Q: The target is a carrier domain-containing protein from Actinomycetes: MTFSPNQRAAGQLRPWLQDRVADFTDRDPATIDTAAPLADLGLDSVYALALCGEIEDHLGVSLEPTIVWDHPTIDALTEYLCGLPVEAGT

The starting nanobody, numbered sequentially along its chain, is: EVQLLESGGGLVQPGGSLRLSCAASGFTFEIFLESWVRQAPGKGPEWVSGIFGKGGRLYYADSVKGRFTISRDNSKNTLYLQMNSLRAEDTAVYYCAKIARVAGRRRKQYRGQGTLVTVSS

A: Every structure and binding outcome here is computed, not measured.

Q: What does I99T do in the binder's CDR3?

A: It is predicted to be damaging. I99 rests against target V46 and Y47, and with threonine the complex cannot be modelled reliably. A hydroxyl group probably suits this hydrophobic patch poorly. The starting design remains the incumbent, the best so far and the basis for the next variant.

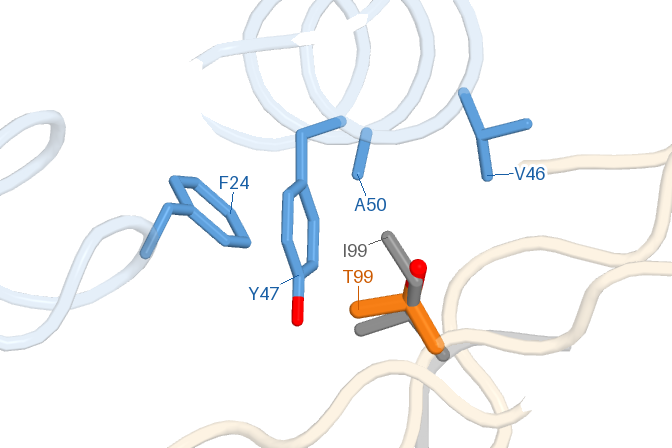
I99T is shown with the old side chain gray, the new one orange, and target F24, V46, Y47 and A50 blue. In every panel, a dashed line is a polar contact in that particular model; the discussion ignores those that don't recur across predictions.

Q: And R57E, in CDR2?

A: Computed binding goes down. Binder R57 lies along target E56 and forms a salt bridge with it, whereas the variant has no dependable placement. Glutamate would put like charges together, a likely cause.

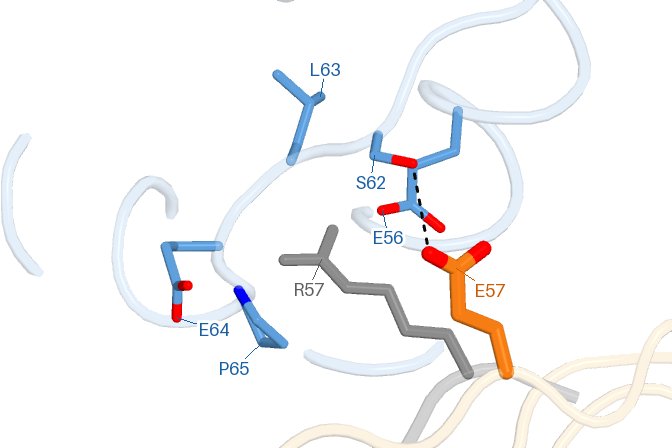
R57E is shown with target E56, S62 and E64.

Q: How does F32L+I99Y fare?

A: It comes out behind in the prediction, with an uncertain binding mode. Binder F32, in CDR1, only grazes target E54. Tyrosine may be too bulky for isoleucine's place beside target V46 and Y47, though this variant cannot separate the mutations.

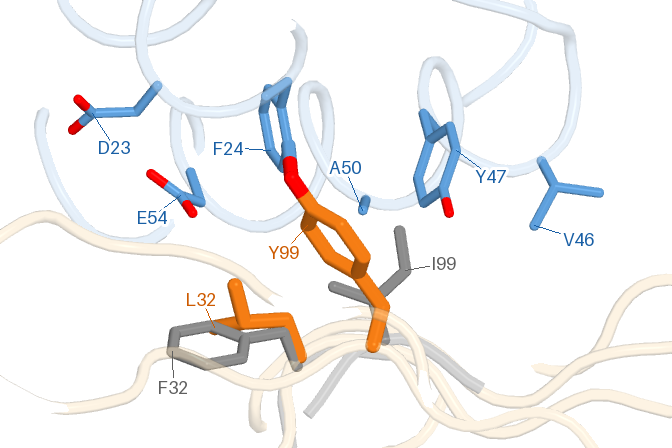
F32L+I99Y appears with target V46, Y47, A50 and E54.

Q: What about F52W+I99F?

A: Predicted binding is weaker, and no trustworthy pose emerges. In the incumbent, CDR2's F52 lies against target G53 and P65. Both mutations enlarge side chains already touching the target, so crowding at either site is plausible.

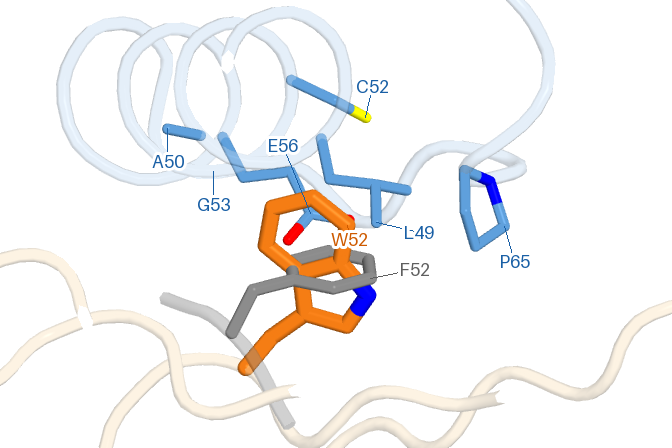
F52W is drawn with target L49, G53 and P65.

Q: What happens with R57L+Y59A, both in CDR2?

A: The pair is inferior by the score, and the binder's placement becomes unclear. Leucine cannot keep the salt bridge to target E56, and alanine lacks the ring that meets target P65. Either loss could be responsible.

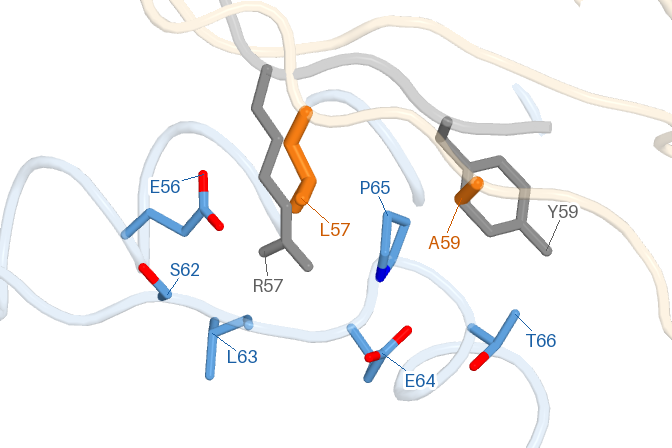
R57L+Y59A is shown with target E56, S62 and P65.

Q: And F32L+I99V?

A: Predicted binding is far stronger, making this the incumbent. L32 brushes target E54 as phenylalanine does, while position 99 shifts from target V46 and Y47 toward Y47 and A50. Binder R107 gains packing and a backbone hydrogen bond with target D23, although binder R106 loses its salt bridge there. With L32 present, valine clearly beats tyrosine, suggesting that position 99 suits a compact hydrophobic group. Neither mutation can take sole credit for the gain over the start.

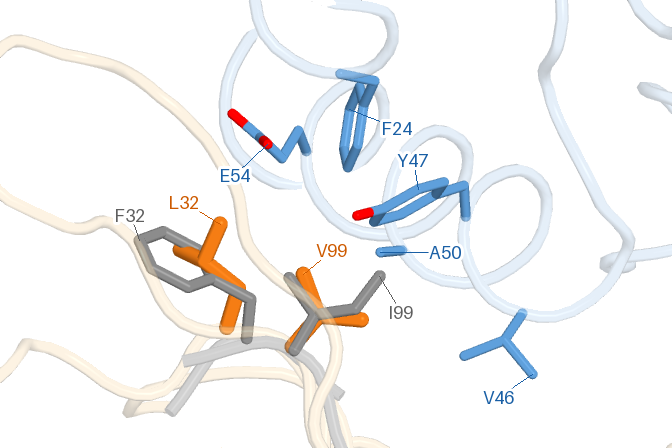
F32L+I99V appears with target V46, Y47, A50 and E54.

Q: On that background, what does L33V+Y59K do?

A: Computed binding goes up, and both mutations carry forward. In CDR1, V33 keeps leucine's contact with target A50 but gives up V46 and L49. Where Y59 leans on target L49 and P65, K59 retains P65, forms a salt bridge with E56, and hydrogen-bonds to S62 and the L63 backbone. Lysine seems well matched, offering a hydrocarbon stem for the proline and a charged tip for the polar groups.

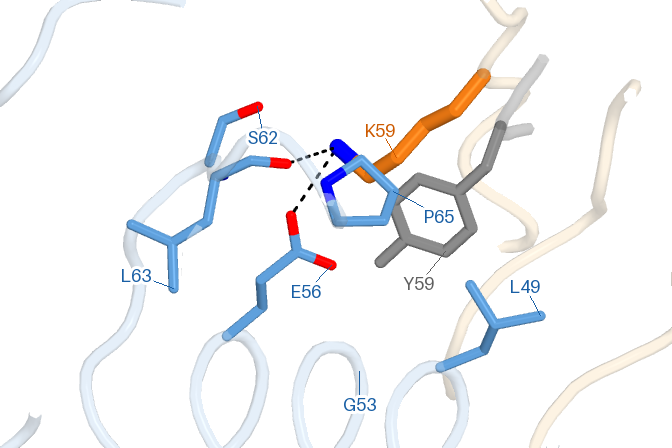
Y59K is drawn with target E56, S62, L63 and P65.

Q: What if K59Y is then made alone?

A: That is predicted to be damaging. Tyrosine keeps the contact with target P65 but loses the polar links to E56, S62 and L63. Binder R57 also loses its salt bridge to target D57. This isolates position 59 and supports lysine, which stays.

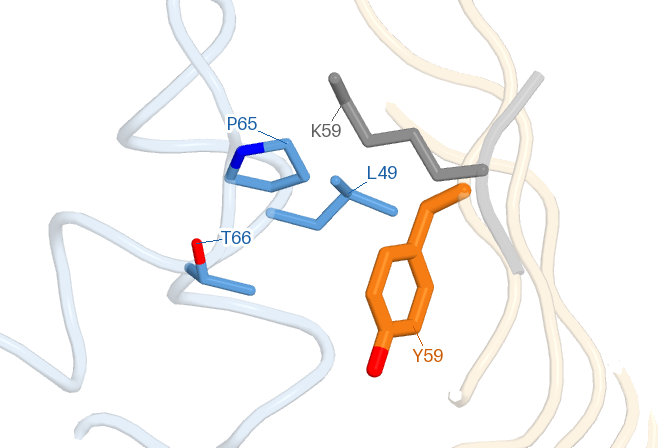
K59Y is shown with target L49, P65 and T66, the old binder laid onto the new pose.

Q: How about F52V+K54I, in CDR2?

A: The pair is predicted to be tolerated, scoring about level, so the incumbent stands. V52 still meets target L49 and trades P65 for G53. I54 keeps the hydrogen bond to target D57 and adds packing there. That bond uses the binder's backbone, which may explain why lysine is dispensable here.

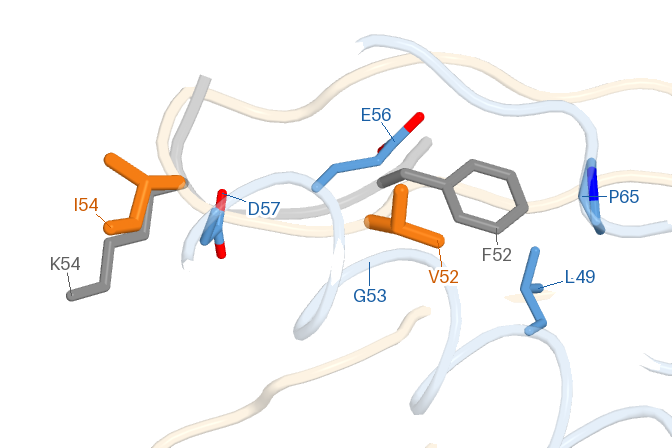
F52V+K54I appears with target L49, G53, D57 and P65.

Q: And R107L+Q109Y, in CDR3?

A: Computed binding drops sharply, with no reliable arrangement of the complex. Binder R107, despite lying near target R20, forms salt bridges with target D23 and E54 and rests on F24. Binder Q109 hydrogen-bonds to target D44 and sits against V46 and Y47. Leucine removes the charge and tyrosine may not fit glutamine's space, but their shares are unknown.

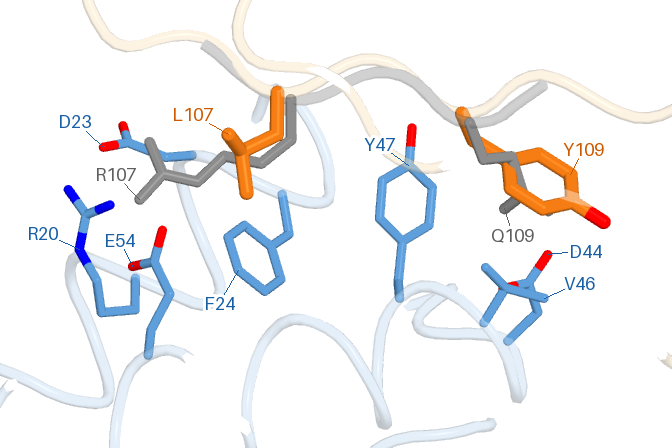
R107L+Q109Y is drawn with target D23, F24, D44, Y47 and E54.

Q: What does F52Y do?

A: Predicted binding is weaker. The ring stays on target L49 but moves from P65 to G53, and binder K59 loses its links to target E56 and S62. The added hydroxyl may disturb the neighbouring polar network.

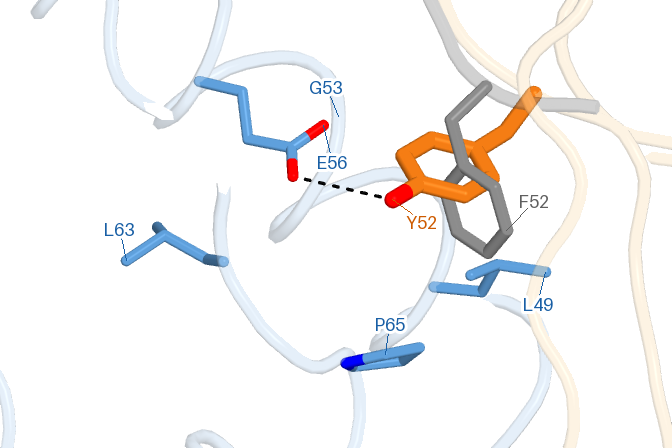
F52Y is shown with target L49, G53, E56 and P65.

Q: And S35D, in CDR1?

A: It falls far behind in the prediction. Serine only skims target L49, and aspartate is similarly marginal beside V46 and L49. Elsewhere, binder R101 loses its salt bridge to target E54. The direct contacts hardly explain so large a drop, though placing a charge beside a hydrophobic patch could be costly.

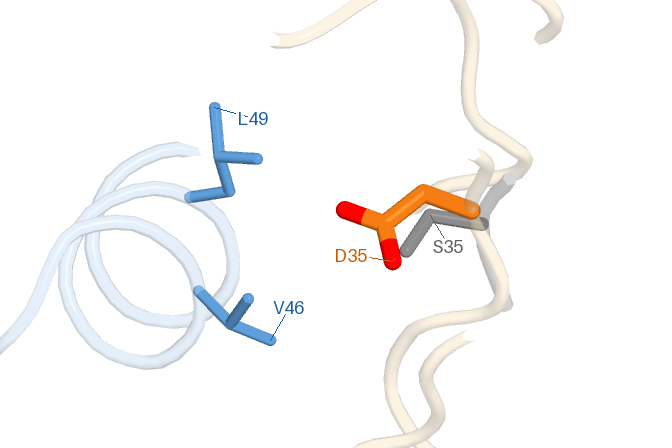
S35D appears with target V46 and L49.

Q: How does F52L+K59Y compare?

A: It is markedly inferior by the score. L52 holds target L49 but loses P65. Y59 hydrogen-bonds to target E56 and the L63 backbone, yet cannot replace lysine's salt bridge. The drop exceeds that for K59Y alone, suggesting leucine adds a cost. Smaller size is not a sufficient explanation, since valine is tolerated at 52 alongside K54I.

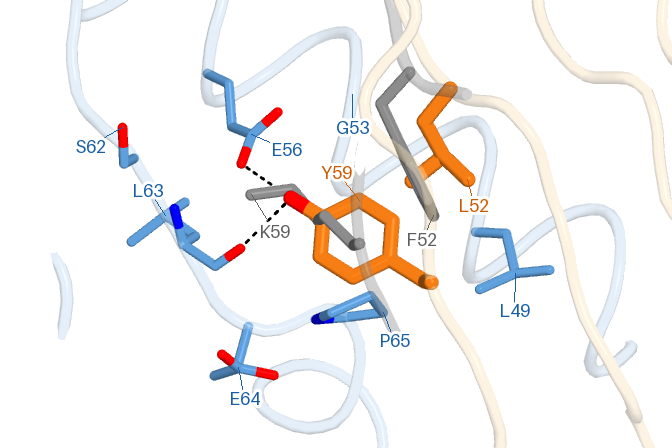
F52L+K59Y is drawn with target L49, E56, L63 and P65.

Q: What about G53L+R106I, in the binder's CDR2 and CDR3?

A: Computed binding goes down. Binder G53 has only a faint contact with target D57, and leucine makes no lasting one. Position 106 stays peripheral, near target D23 before and D23 and D26 after. Binder F52, R57 and K59 lose contacts with target P65, E56 and S62, respectively. Replacing glycine may reshape CDR2, but its effect is not isolated.

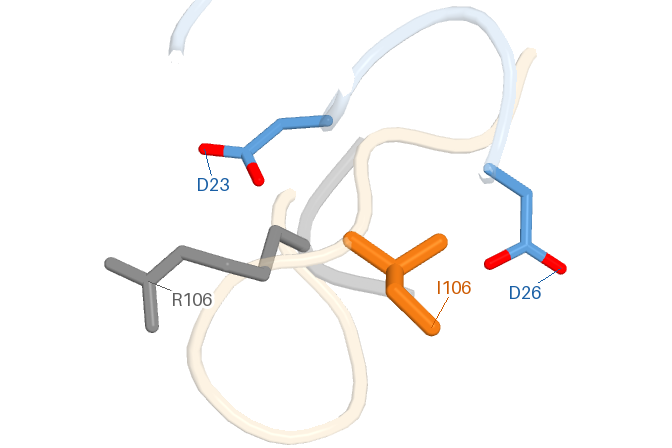
R106I is shown with target D23 and D26.

Q: And V33L, in CDR1?

A: It is predicted to be advantageous and becomes the incumbent. Leucine keeps target A50 and reaches L49 again, probably filling the hydrophobic patch better, while binder K54 gains packing against target D57. This implies that the benefit of L33V+Y59K comes from the lysine.

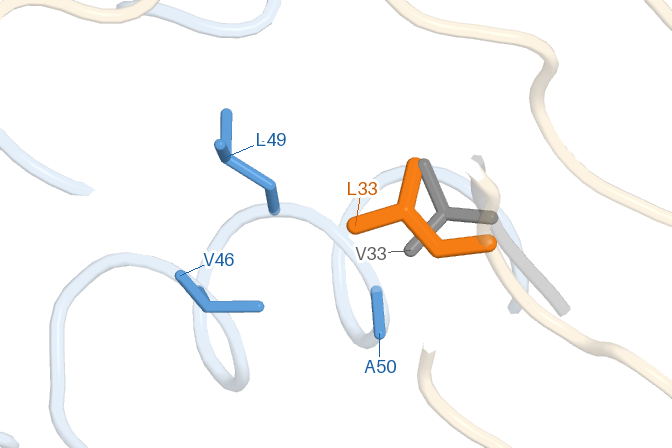
V33L appears with target V46, L49 and A50.

Q: What does K54P+R107F do?

A: Predicted binding is much weaker. Proline, which has no backbone NH, loses the hydrogen bond to target D57 and scarcely reaches it. F107 preserves the packing against target D23 and F24 and the backbone hydrogen bond to Y47, but loses the salt bridges to D23 and E54. Packing alone may be insufficient there, although proline could also account for the drop.

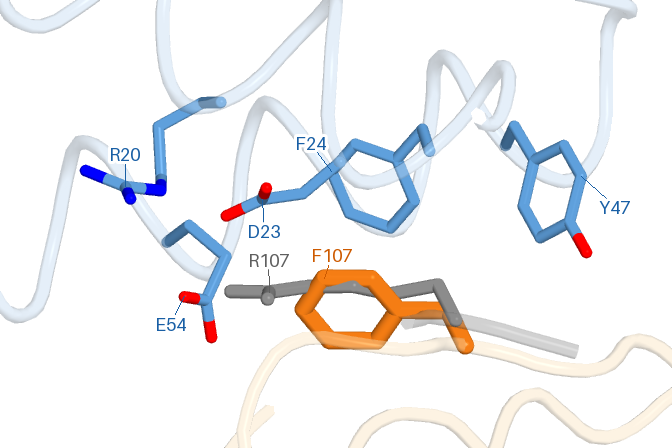
R107F is drawn with target R20, D23, F24, Y47 and E54.

Q: Which design is best overall?

A: The one carrying F32L+Y59K+I99V comes out far ahead of the start in the prediction, with a confidently modelled interface: EVQLLESGGGLVQPGGSLRLSCAASGFTFEILLESWVRQAPGKGPEWVSGIFGKGGRLKYADSVKGRFTISRDNSKNTLYLQMNSLRAEDTAVYYCAKVARVAGRRRKQYRGQGTLVTVSS

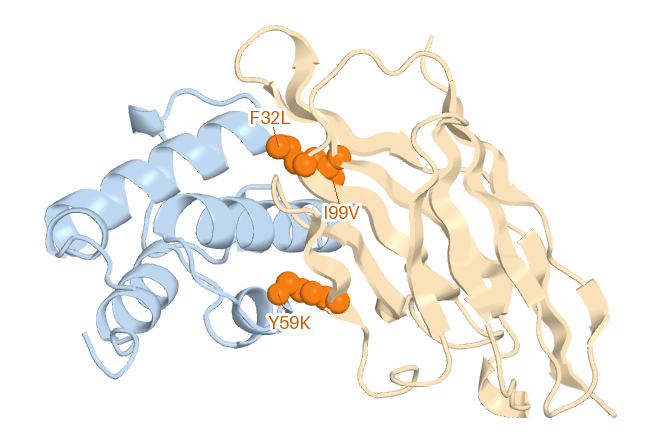
The final complex shows the target pale blue, the binder pale orange, and side chains differing from the start as orange spheres.

Q: What does this target want from a binder?

A: The predictions favor a closely fitted hydrophobic centre bordered by positive charge. Binder L33, F52, V99 and framework W47 cover target Y47, L49, A50 and P65. Leucine is preferred to valine at 33, phenylalanine to tyrosine at 52, and compact valine does best at 99, paired with L32.

Around that centre, binder R57 and K59 engage target E56, while binder R101, R105, R106 and R107 meet the target's acidic D23, D26 and E54. Binder Q109 hydrogen-bonds to target D44, and the backbone of binder K54 to target D57.

The predictions disfavor acids at binder positions 35 and 57, threonine at 99 and tyrosine at 59. On the less certain evidence of paired mutations, they also argue against aromatic rings at 99 or 109, leucine at 53, proline at 54 and removing the charge at 107.